A minibinder against a mycobacterial isochorismatase-like protein

The target was an isochorismatase-like domain-containing protein from Mycobacteriales, possibly a single domain of it, with the sequence: MTEYIYDPCGVVEVEALPMAPRVSSLLGLRLGVLSNTKWNAAKLLRATVRELADQGHTFASVTYYDKHHFSSDANAELISQIAAENDVGLTAIGDCGSCCSACVNDAVRLEEAGLPTVVIVTTEFEQEARLQRESRGMAGLEPAVATHPISSLTLEQLDGRAAEIAPQALRIWC

The starting binder was a helical minibinder of 63 residues: GFEELEKFLDLVVEEGAGMSKKEFKKWFKKQLDKRIKDKEYRKVMKANPDDYWEDVLEYKKAQ

The site comprised the target's segment from S35 to R46, including the helical W39, a strand and loop from Y64 to F70, and a loop beginning at S151. All structures and binding effects here were computed, not measured, and may be mistaken. Each variant was made from, and compared with, the baseline, the best design up to that point. Replacements were always in the binder.

1. In E6→R/L9→V/D51→Q, E6 had formed salt bridges with target K43 and R46, L9 had rested on target W39, and D51 had hydrogen-bonded to target H69. Following these replacements, the binder was predicted to bind less tightly. No reliable pose emerged, but arginine facing a basic patch was a plausible source of repulsion.

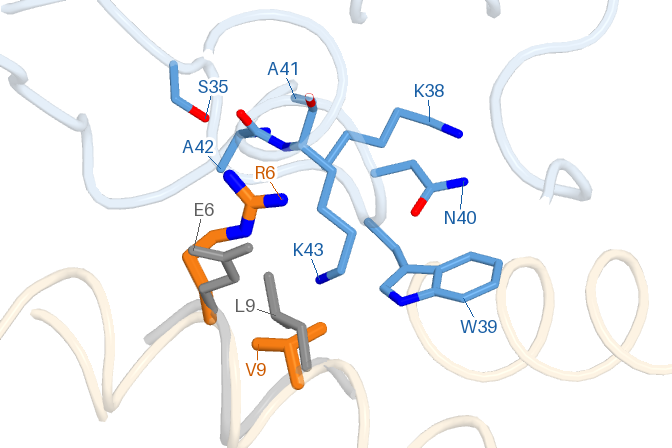
E6→R/L9→V laid onto the earlier design's pose near target W39, A42 and K43, with old side chains gray, new ones orange and target residues blue. Throughout, dashed lines are the polar contacts of just the one model drawn; only those that persist from model to model count as bonds in the text.

2. Y41→H/D55→Q/E58→G replaced a tyrosine lying along target D66 to H68, an aspartate paired with target K38 and a glutamate hydrogen-bonded to target S151. It helped predicted binding greatly and became the baseline. H41 and Q55 hydrogen-bonded to the target backbone at H68 and W39, respectively. G58 made little contact, while binder K61 and A62 gained target S152 and L153. Backbone recognition and a closer fit of helix 4 may both have contributed.

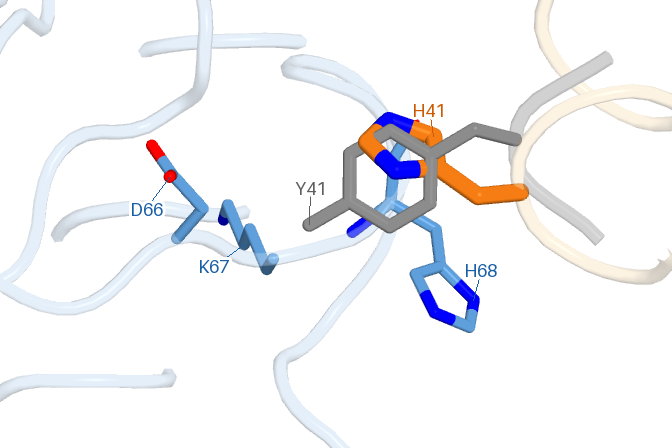
Y41→H beside target D66, K67 and H68.

3. Before E3→L/L9→V/D51→Y, E3 had grazed target R46, L9 had met target W39, and D51 had engaged target H69 and F70. Upon replacement, the complex was expected to form far less readily. The binder could not be placed with confidence. As in variant 1, shortening L9 or losing the D51 carboxylate may have been responsible.

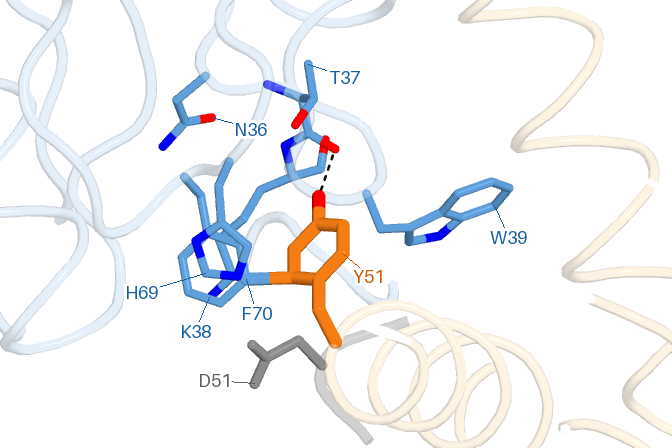
D51→Y near target H69 and F70.

4. V13→I/Y59→S/A62→V altered two residues lying against target W39 and an alanine touching target L153 and T154. Predicted binding dropped sharply. I13 still met the tryptophan, but S59 scarcely reached it and binder D10 lost its hydrogen bond to it; V62 lay against target S152 and L153. Uncovering the indole ring was one likely cost.

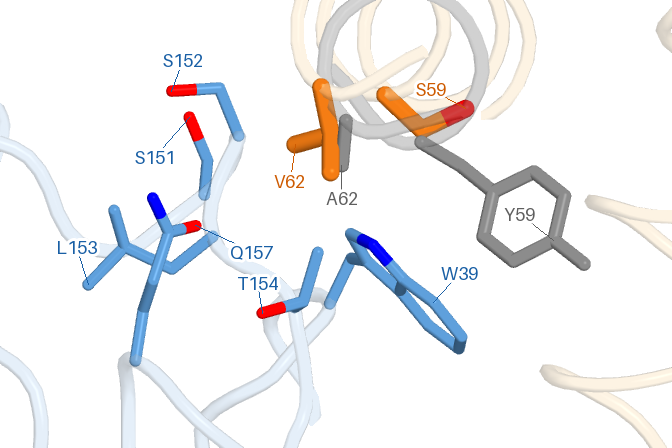
A62→V and Y59→S with target W39 and S151 to T154.

5. In F2→D/A62→V, F2 had nestled among target S35, A42, Y64 and D66, and A62 against target L153 and T154. The binder was predicted to hold far less tightly. Its position was uncertain, although exchanging a ring for a carboxylate beside target D66 would probably sacrifice packing and add repulsion.

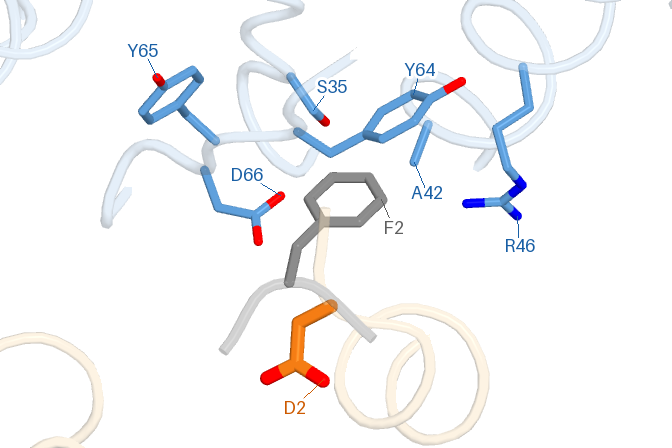
F2→D among target S35, A42, Y64 and D66.

6. L9→M/Y52→E changed the leucine on target W39 and a tyrosine that only brushed target T37, H68 and H69. It hurt modelled binding badly. M9 kept the tryptophan contact and E52 hydrogen-bonded to target H69, but that histidine lost its packing with binder N48 and its bond to binder D51. The new bond seemed to displace existing interactions.

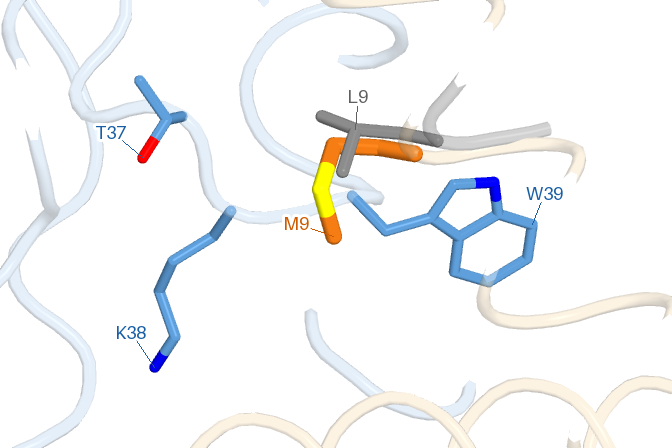
L9→M beside target T37, K38 and W39.

7. Before L5→F/D10→V/E40→D, L5 had touched target T37 and D66, D10 had bonded to target W39 and K43, and E40 had leaned on target H68. Upon these replacements, the complex was predicted to form much less readily. No dependable pose was found. Valine could supply neither the hydrogen bond nor the salt bridge of D10, a possible cause.

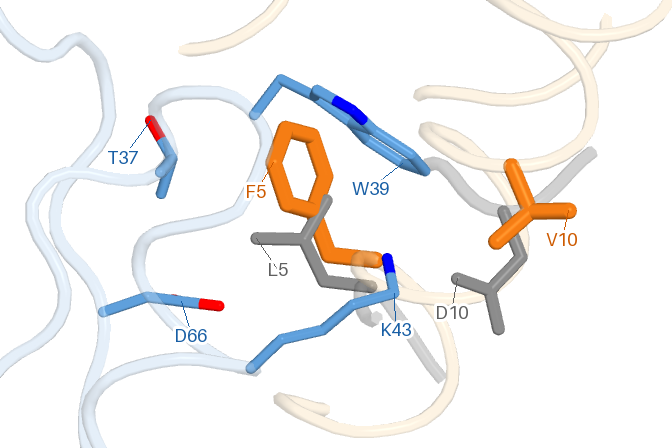
L5→F and D10→V with target T37, W39, K43 and D66.

8. L5→R/Q31→E replaced the leucine beside target T37 and D66 and a glutamine with no lasting target contact. Computed binding rose, and both replacements joined the baseline. R5 formed a salt bridge with target D66, while binder H41 gained contact with that aspartate and lost its backbone bond to target H68. Since E31 stayed off the interface, the new charge pair was the likelier explanation, though it was not tested alone.

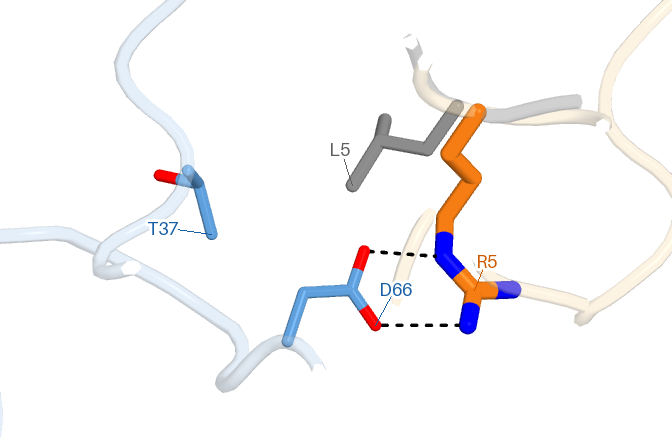
L5→R beside target T37 and D66.

9. In N48→T/Q55→R/Y59→F, N48 had touched target H69, Q55 target K38 and the W39 backbone, and Y59 that same tryptophan. Following the change, the binder was expected to bind far less tightly. T48 kept its contact, R55 lay on target W39 without the backbone bond, and F59 disengaged. Binder E6 and D10 also lost bonds, suggesting a wider disturbance, perhaps from positive charge near target K38.

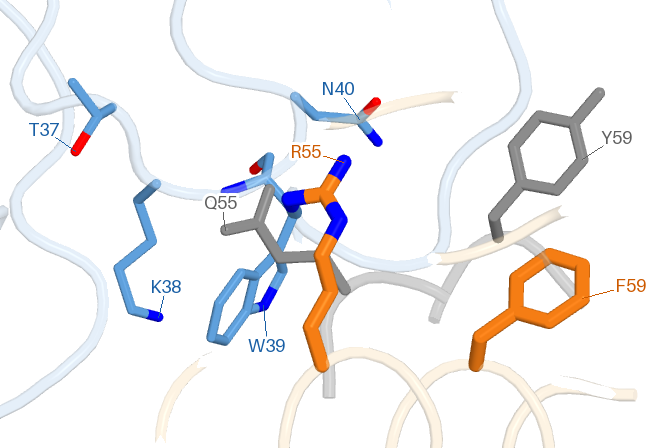
Q55→R and Y59→F near target K38 and W39.

10. F2→I/H41→Y exchanged the ring lying on target S35 and Y64 to D66, and the histidine against target D66 and H68. It hurt predicted binding. Y41 recovered its hydrogen bonds to target D66, but I2 missed target S35, and binder E6 lost its salt bridge to target K43. A smaller, branched side chain may have seated helix 1 less well.

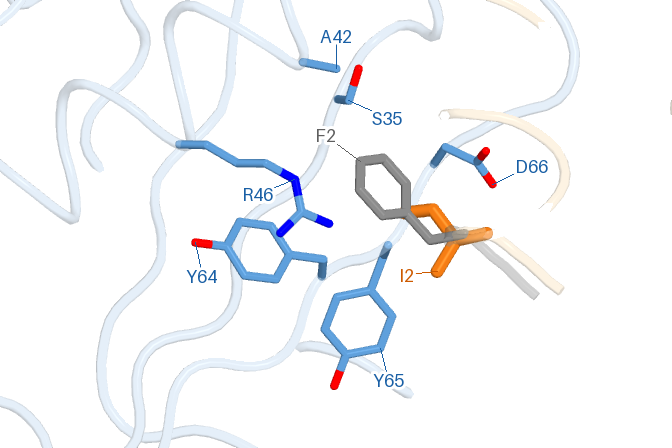
F2→I among target S35, Y64, Y65 and D66.

11. Before N48→S/A62→E, N48 had rested on target H69 and A62 on target L153 and T154. The modelled complex formed far less readily. S48 hardly reached the histidine, and E62 shifted to target S152, which binder K61 no longer touched. Either lost reach at position 48 or a charged group beside the target's leucine could have mattered.

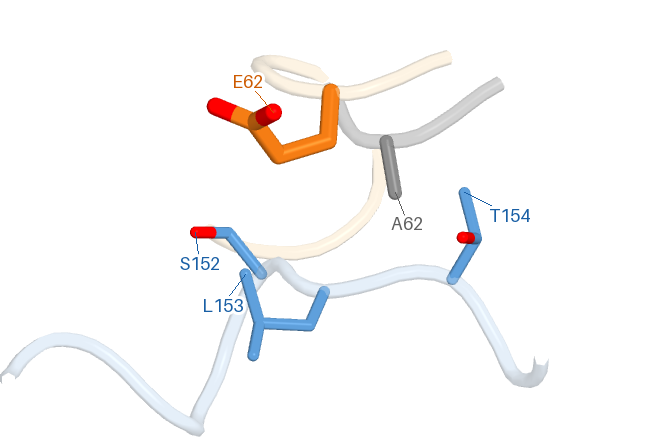
A62→E beside target S152, L153 and T154.

12. E6→Q/L9→W/D51→E replaced the glutamate bridging target K43 and R46, the leucine on target W39 and the aspartate at target H69 and F70. Predicted binding fell steeply. E51 preserved its contacts and W9 added a backbone hydrogen bond to target T37, but Q6 made no salt bridges and binder A62 left the target's loop. The losses apparently outweighed what the larger ring offered.

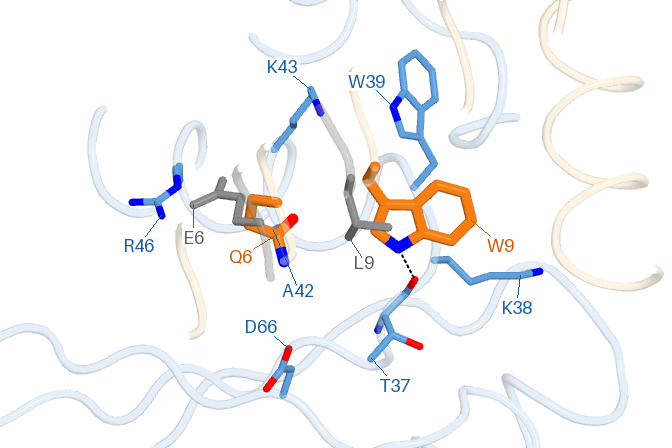
E6→Q and L9→W with target T37, W39, K43 and R46.

13. In F2→Y/H41→Y, F2 had contacted target S35 and Y64 to D66, and H41 target D66 and H68. The binder was predicted to bind about as tightly as the baseline, which was retained. Y2 and Y41 had the same partners as I2 and Y41 in variant 10, but binder E6 kept its contacts. Those two variants differed only at position 2, pointing to a preference for a ring there. Histidine at position 41 appeared dispensable.

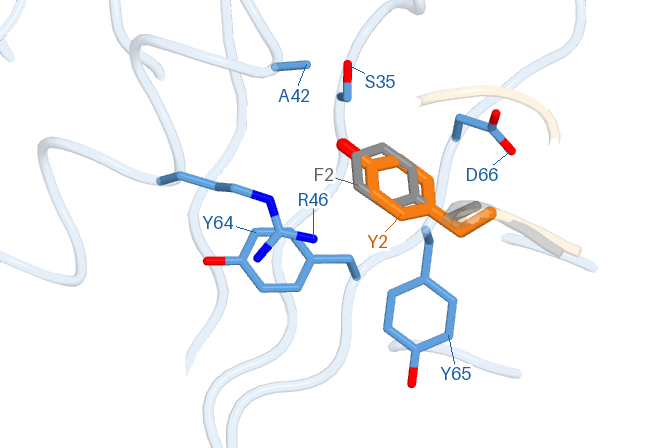
F2→Y among target S35, Y64, Y65 and D66.

14. F2→I/R5→L/Q55→R changed the ring on the target's strand, the arginine paired with target D66 and the glutamine bonded to the backbone of target W39. It hurt computed binding severely. No trustworthy placement resulted, so contacts could not explain the loss, though each new residue had appeared in a less favored design before.

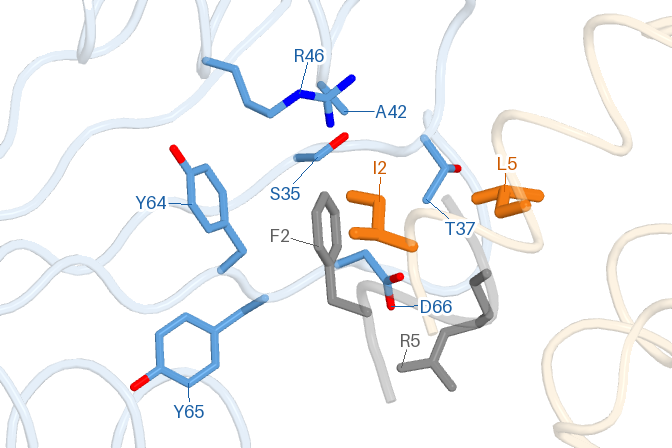
F2→I and R5→L with target T37, Y64, Y65 and D66.

15. Before V44→L/D51→A, V44 had lain against target H68 and H69, and D51 had bonded to target H69 while touching F70. Upon replacement, the complex was expected to form much less readily. L44 retained only target H68 and A51 only target F70, which suggested that releasing H69 was costly.

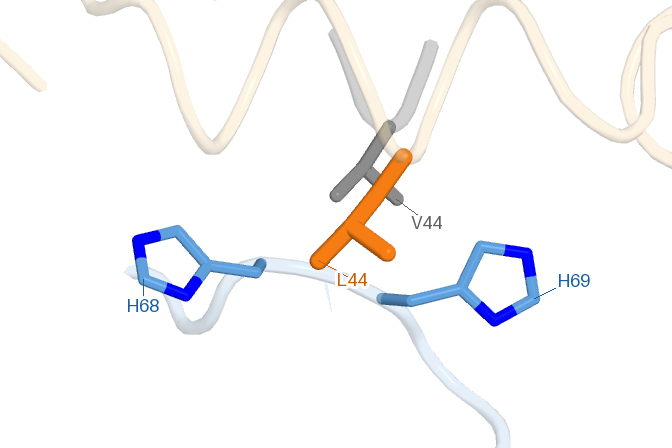
V44→L beside target H68 and H69.

16. L9→F/E40→N/Y52→W replaced residues that had, respectively, met target W39, leaned on target H68 and skimmed target T37. Predicted binding dropped far below the baseline. W52 spread over target T37, H69 and F70, but F9 left target W39 for T37, N40 disengaged, and binder E6 and D10 lost bonds. The added bulk may have pushed helix 1 out of position.

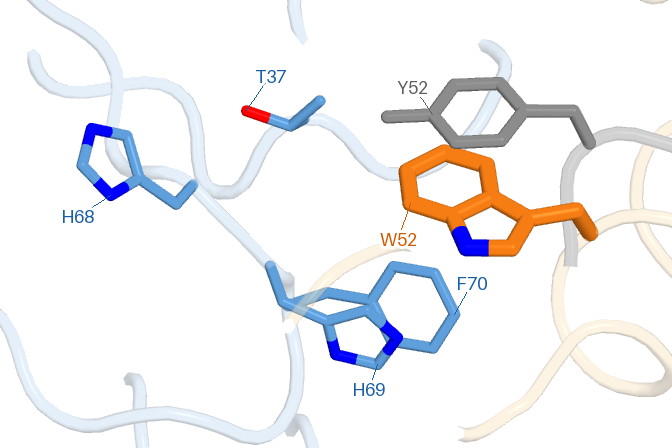
Y52→W with target T37, H68, H69 and F70.

The best design was variant 8, which carried L5→R/Q31→E/Y41→H/D55→Q/E58→G and was predicted to bind far better than the start: GFEEREKFLDLVVEEGAGMSKKEFKKWFKKELDKRIKDKEHRKVMKANPDDYWEQVLGYKKAQ

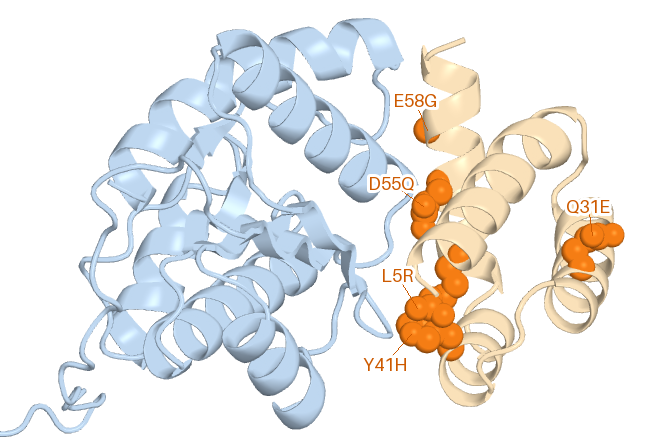
The whole final complex, with the target pale blue, the binder pale orange and side chains that differ from the start as orange spheres.

The predictions favored a binder that surrounded target W39 with the aliphatic L9 and V13, the aromatic Y59 and a hydrogen bond from D10. They also favored matched charges, with binder E6 and D10 facing the target's basic K43 and R46 patch and binder R5 facing target D66. An aromatic ring at binder position 2 suited the target's strand. Along target H68 to F70, the preferred designs kept binder E40, V44, N48 and D51, with histidine or tyrosine at position 41. On helix 4 they carried a neutral, hydrogen-bonding Q55 and the small G58 and A62.

Because replacements came in groups, most of these preferences remained inferences. The predictions argued against positive charge at binder positions 6 and 55, acids at 2, 52 and 62, replacing L9, and any new contact gained at the expense of those around target W39, K43 and H69.